The starting design is a nanobody modelled against a TfoX-like protein from Pseudonocardiaceae, with all three CDR loops resting on a patch of helices and loops. None of the binders here has been made or tested, so structures and binding effects alike are predictions.

The target's sequence is MTDTDVLDGLVTQLGSFGVRTSRLFGEPALKDVEGKTFACLHGGALACRLGQGTQAHTEAMAMGDTHLFDPSGKGRPMPDWVSLPEAHSARWAEFASAAMSVPH

The nanobody starts as QLQLVESGGGLVQAGGSMRLSCAASGTIINRPMGWHRQAPGKQRELVAKIYLDYTKYDDSVKGRFTISRDNTKNTVYLQMNSLKVEDTAVYYCAAWDPRTGEFGYWGQGTQVTVSS

Numbering runs sequentially along each chain and follows no antibody scheme. The binder's P32, K49, Y51, Y54 and W96 gather around the target's F17. In CDR1, N30 hydrogen-bonds to the target's C-terminal stretch, M100 to V102. In CDR2, L52 lies against the target's D32, V33 and E34. In CDR3, P98 rests on a target helix, and R99 forms salt bridges with the target's E59 and E94. Each new design is made from, and compared with, the best so far, called the incumbent.

Is the P98R design expected to bind less well than the starting design? Yes, weaker binding is predicted. The CDR3 proline sits against the target's S97 and A98, and with arginine there the binder cannot be placed reliably. A compact, rigid ring may fit this helix and shape the loop better than a long, charged side chain. The starting design remains the incumbent.

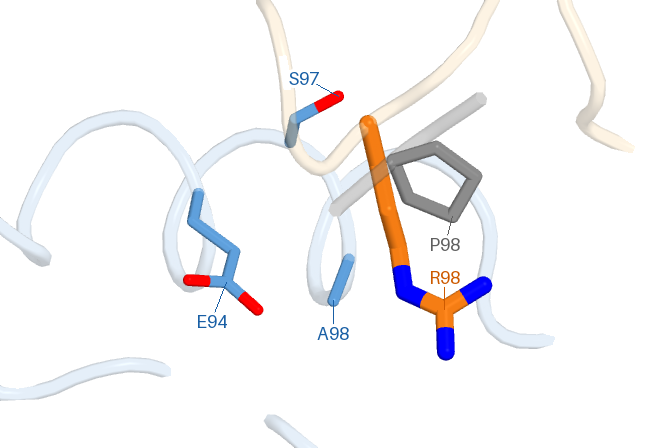
P98R is shown with the old side chain in gray, the new one in orange and the target's E94, S97 and A98 in blue. These views use one predicted model apiece and draw its polar contacts as dashes; the text follows the consensus of the predictions, so the two can differ.

Does Y54I raise predicted binding? It doesn't; it lowers it sharply. In CDR2, Y54 hydrogen-bonds to the backbone of the target's S16 and lies across F17, G18 and V33. The mutant has no dependable modelled position, but isoleucine lacks both the flat ring and the hydroxyl, so it probably covers these target loops poorly. Y54 stays.

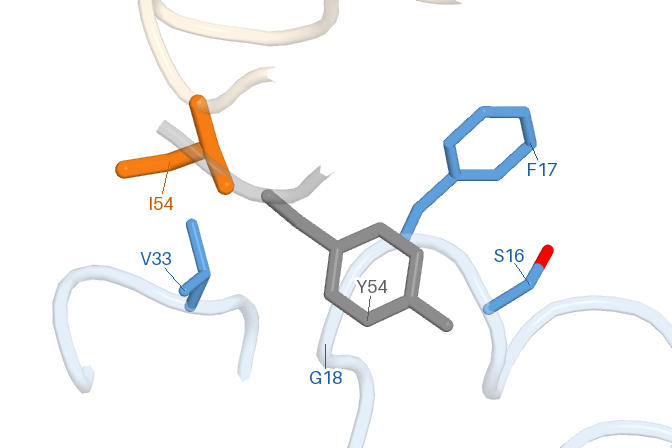
Y54I is shown beside the target's S16, F17, G18 and V33.

If we swap in N30R, does the binder hold onto the target any differently? Yes, it is predicted to hold on far better. Arginine keeps the asparagine's hydrogen bonds to the target's M100, S101 and V102. It adds salt bridges to the target's D32 and E34, packing against V102 and P103, and a hydrogen bond to H104. Its length and positive charge seem to let CDR1 engage the acidic patch and the C-terminal tail at once. This design becomes the incumbent.

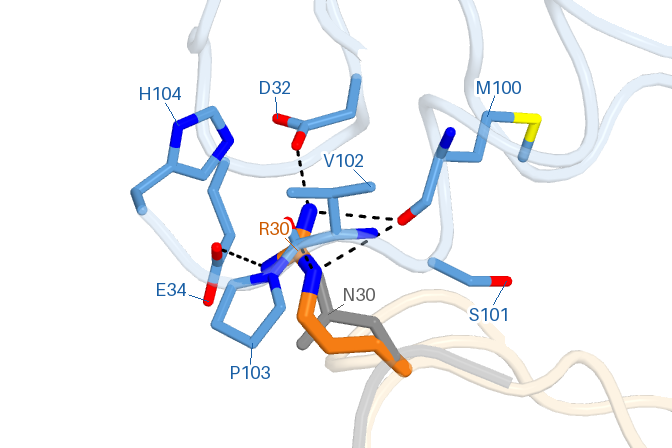
N30R is shown with the target's D32, E34 and M100 through H104.

What is the expected binding outcome of L52N/W96I? Probably much diminished binding. In the incumbent, L52 touches the target's V33 and E34, while W96 in CDR3 covers the target's L14, G15 and F17 and hydrogen-bonds to S97. Both mutations remove nonpolar surface, and no trustworthy complex emerges. Either could be responsible, and neither is kept.

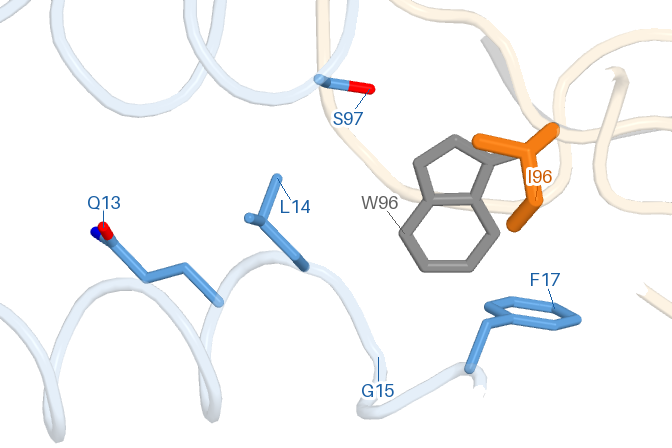
W96I is shown near the target's Q13, L14, G15, F17 and S97.

Weaker or stronger: the binder with R30N/L52D? Much weaker, by prediction, and with no clear placement on the target. Returning to asparagine gives up the charge that pairs with the target's D32 and E34, and aspartate at binder position 52 would bring a negative charge near that same E34. Repulsion is plausible, but undoing N30R could account for much of the loss by itself. The incumbent stands.

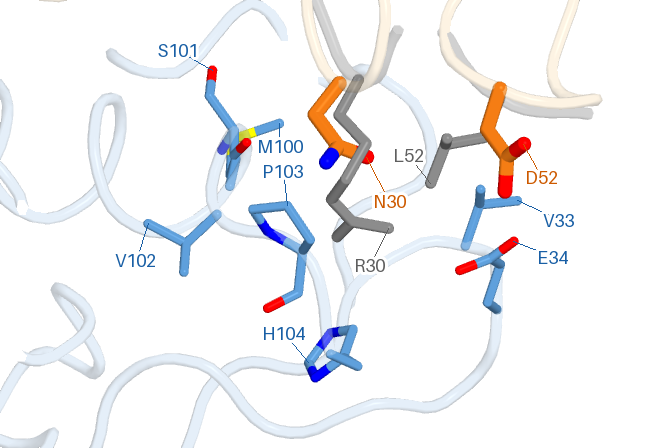
R30N/L52D is laid onto the earlier design's pose, near the target's V33, E34 and M100 through H104.

Would R30A/Y51V be expected to bind less well than the incumbent? Yes, far weaker binding is predicted. Alanine cannot supply the salt bridges of R30. Valine in CDR2 lacks the ring that Y51 sets against the target's F17, V33 and M100, and the hydroxyl suited to bonding with the M100 backbone. The mutant's own contacts are uncertain and the two losses cannot be separated, so both mutations are dropped.

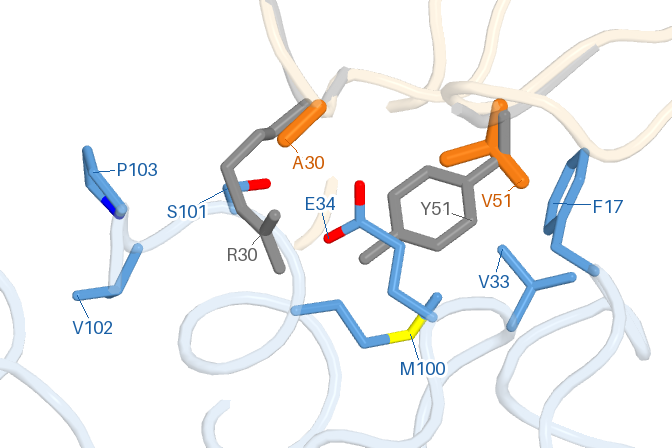
R30A/Y51V is overlaid on the earlier design's pose, with the target's F17, V33, E34 and M100 through P103.

Does D53Y raise predicted binding? It doesn't; it lowers it. The CDR2 aspartate only grazes the target's V33, whereas tyrosine hydrogen-bonds to that residue's backbone and leans on both V33 and E34. Meanwhile, the binder's R30 loses its packing against the target's V102 and P103. The local gain may come at the expense of the neighbouring loop's fit, and D53 is retained.

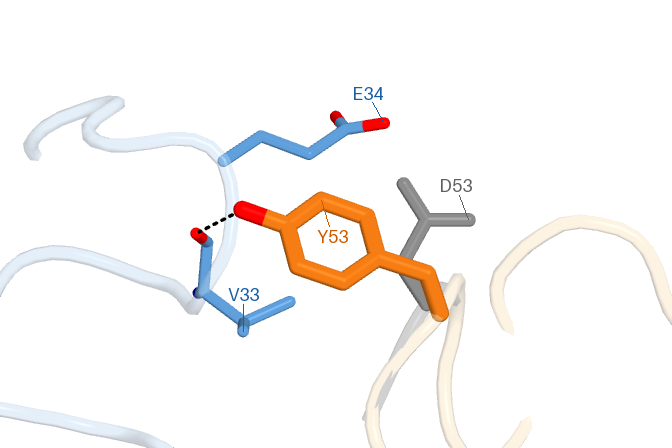
D53Y is shown next to the target's V33 and E34.

If we swap in L52N/F103L, does the binder hold on any differently? Yes, it is predicted to lose much of its hold, and no reliable bound arrangement appears. L52 rests on the target's V33 and E34, while F103 in CDR3 just brushes the target's F17. Every design with a polar residue at position 52 has fared badly, which hints that leucine's nonpolar contact matters, though each carries a second mutation. The incumbent is unchanged.

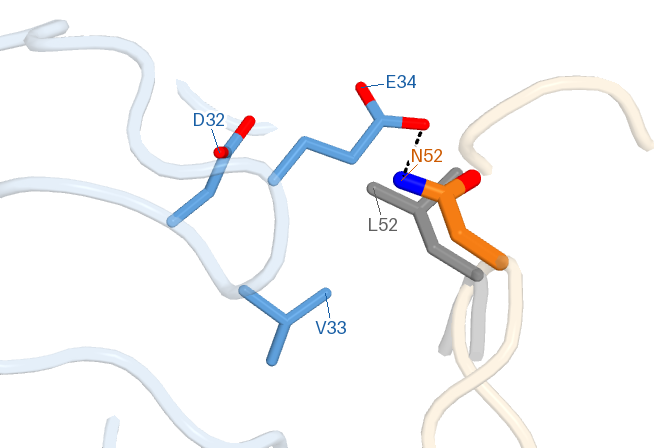
L52N is shown beside the target's D32, V33 and E34.

What is the expected binding outcome of R30N/G101D? Probably greatly diminished binding. The binder again loses the arginine that reaches the target's acidic patch. In CDR3, G101, which scarcely meets the target's Q13, gains bulk and a negative charge. With no credible complex to inspect, the aspartate's effect cannot be told apart from the loss of R30. Neither mutation carries forward.

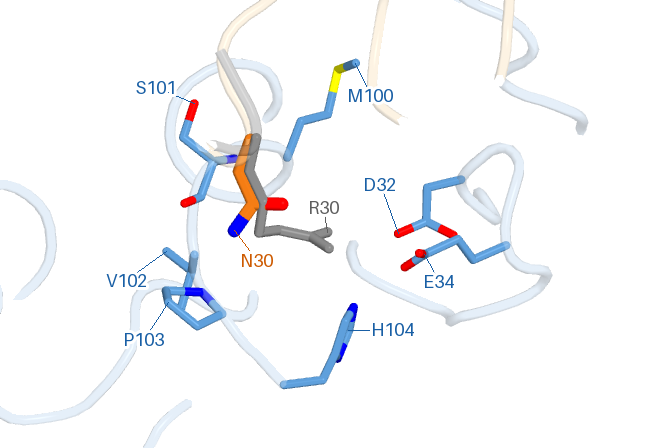
R30N is superimposed on the earlier design's pose, with the target's D32, E34 and M100 through H104.

Weaker or stronger: the binder with I29S/E102T? Stronger, according to the prediction. Neither position 29 in CDR1 nor position 102 in CDR3 touches the target consistently, before or after. Elsewhere, the binder's Y51 gains contact with the target's D32, while R30 loses its hydrogen bond to the target's M100 and its packing against V102. These shifts do not explain the improvement. Both mutations join N30R in the new incumbent.

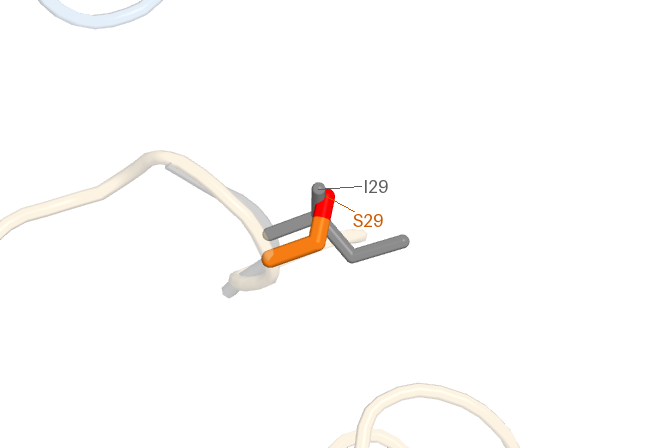
I29S is shown with no target residue close enough to be drawn.

Is R30H/R99E expected to bind less well than the incumbent? Yes, much weaker binding is predicted. Histidine lies along the target's S101 to P103 but makes none of the salt bridges or hydrogen bonds of R30. In CDR3, R99 pairs with the target's E59 and E94, whereas glutamate puts a like charge beside E94. Losing charge pairing at both acidic patches is the likely cause, and the design is set aside.

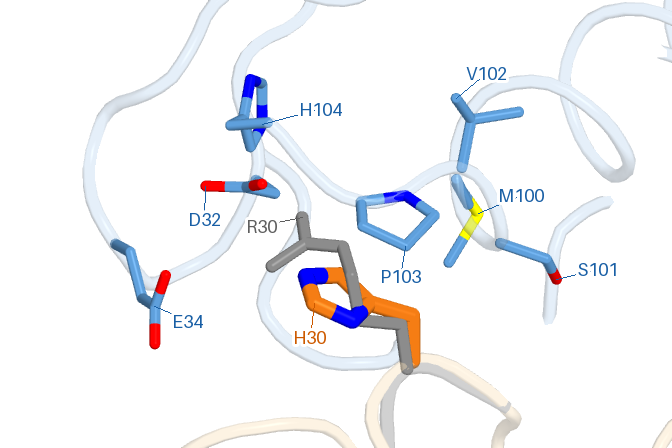
R30H is shown among the target's D32, E34 and M100 through H104.

Does R30S/D53A raise predicted binding? It doesn't; it lowers it. Of the arginine's contacts, serine keeps only the packing against the target's S101. Alanine at position 53, like the aspartate before it, hardly reaches the target. The lost salt bridges and hydrogen bonds of R30 are the likelier cause, although neither mutation is tried alone. The incumbent stays.

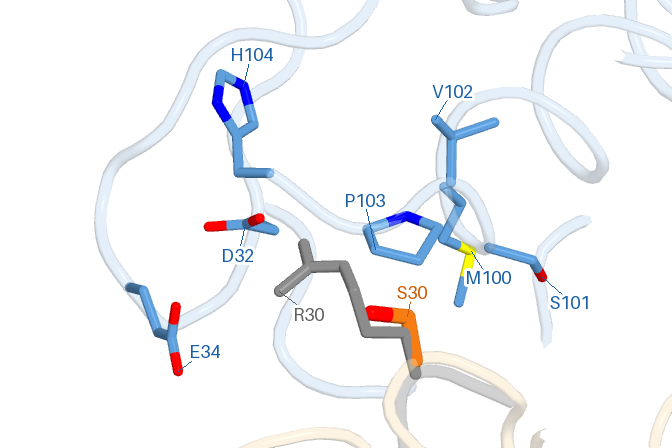
R30S is shown facing the target's D32, E34 and M100 through H104.

If we swap in W96Y, does the binder hold on any differently? Yes, its predicted hold is far weaker. Tyrosine still meets the target's F17 and finds a hydrogen bond to the L14 backbone. However, it gives up tryptophan's packing against the target's L14 and G15 and the hydrogen bond to S97. An aromatic ring alone seems insufficient here, where the larger indole spans from F17 to the helix bearing S97. W96 is kept.

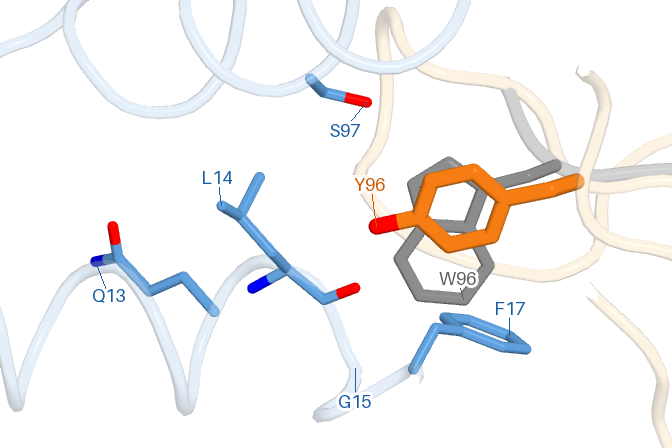
W96Y is shown with the target's Q13, L14, G15, F17 and S97.

What is the expected binding outcome of K49M? Probably much diminished binding. Methionine preserves this CDR2 residue's contact with the target's F17, but it cannot donate lysine's hydrogen bond to the G15 backbone. The binder's W96 also loses contact with that glycine, and Y51 with the target's D32. Lysine's amino group may therefore hold the target loop in register for its neighbours. K49 remains.

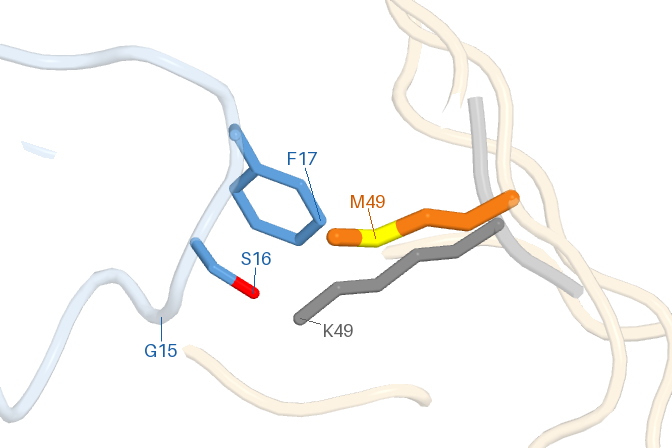
K49M is shown against the target's G15, S16 and F17.

Weaker or stronger: the binder with G101V? Far stronger, as computed. Glycine, with no side chain, only skims the target's Q13, whereas valine settles against the target's L14, A93 and E94. A small, branched nonpolar group in CDR3 probably fills unused space between these helices. The earlier aspartate would have brought a negative charge to the same area, though it was never tried alone. G101V enters the incumbent.

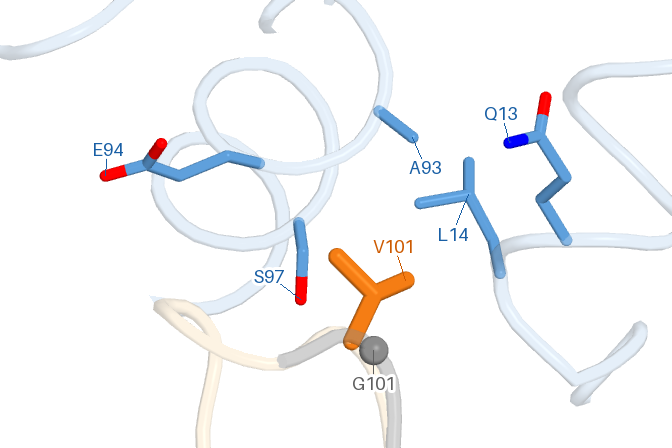
G101V is shown among the target's Q13, L14, A93, E94 and S97.

Would P32V/Y54H be expected to bind less well than the incumbent? Yes, far weaker binding is predicted. Valine in CDR1 touches the target's F17 as proline does. Histidine keeps the tyrosine's contacts with the target's F17, G18 and V33, and makes a hydrogen bond to the S16 backbone that this incumbent lacks. The binder's V101 does slip off the target's L14, but the contacts hardly explain so large a loss. Both mutations are discarded.

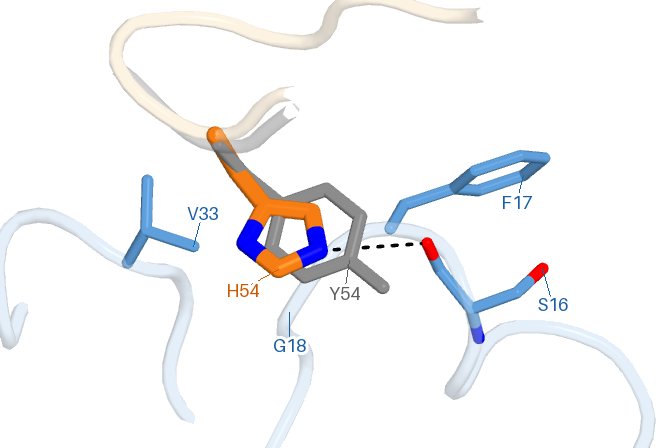
Y54H is shown beside the target's S16, F17, G18 and V33.

Does R30D raise predicted binding? It doesn't; it lowers it. Aspartate still rests on the target's S101 and P103, but the salt bridges to D32 and E34 and the hydrogen bonds to the tail disappear. The binder's Y51 also loses contact with the target's V33. Since designs with neutral residues here fall behind too, the absence of arginine's reach and positive charge is a simpler explanation than repulsion. R30 stays.

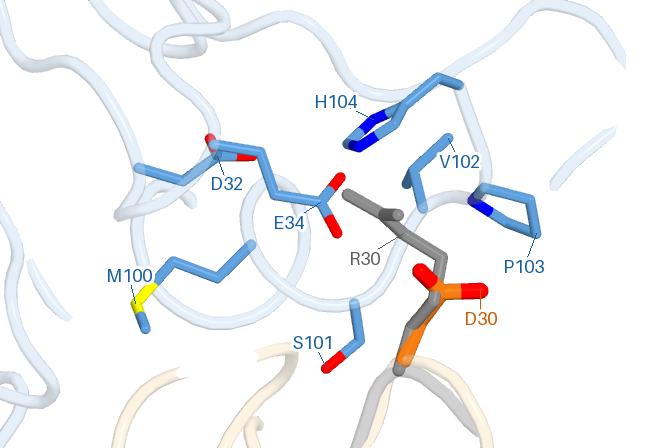
R30D is shown near the target's D32, E34 and M100 through H104.

The best design overall is I29S/N30R/G101V/E102T. It has a confidently modelled interface and is predicted to bind far better than the start.

Its sequence is QLQLVESGGGLVQAGGSMRLSCAASGTISRRPMGWHRQAPGKQRELVAKIYLDYTKYDDSVKGRFTISRDNTKNTVYLQMNSLKVEDTAVYYCAAWDPRTVTFGYWGQGTQVTVSS

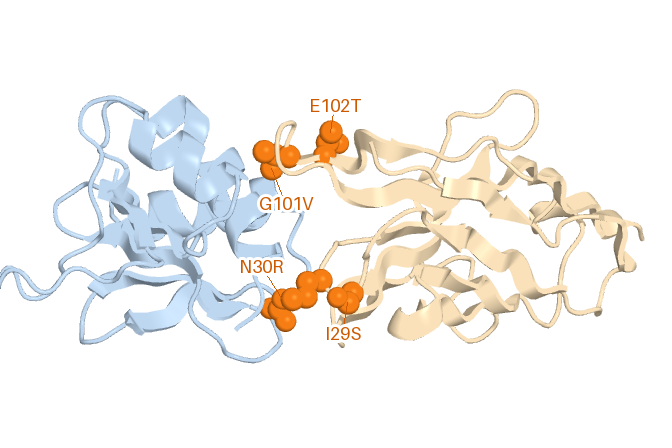
The whole final complex shows the target in pale blue and the binder in pale orange, with side chains that differ from the start as orange spheres.

The predictions favor a binder that surrounds the target's F17 with rings and nonpolar surface while hydrogen-bonding to the nearby backbone. On the binder, that means tryptophan at 96, lysine at 49 and tyrosine at 54, each supported by a single mutation. P32, Y51 and F103 complete this cluster and L52 covers the target's V33, though the evidence for these comes from paired mutations. Against the target's helices, the favored side chains are compact: proline at binder position 98 and valine at 101.

Around that core, the predictions favor long, positive side chains facing the target's acids: arginine at binder position 30 for D32 and E34 and, less certainly, arginine at 99 for E59 and E94. The binder's S29 and T102 are favored as a pair, for reasons the contacts leave open. The changes to avoid are shrinking the central aromatics, removing the hydrogen-bond donor at 49, shortening the side chain at 30, placing acids opposite the target's acids, and adding bulk such as tyrosine at 53 or arginine at 98.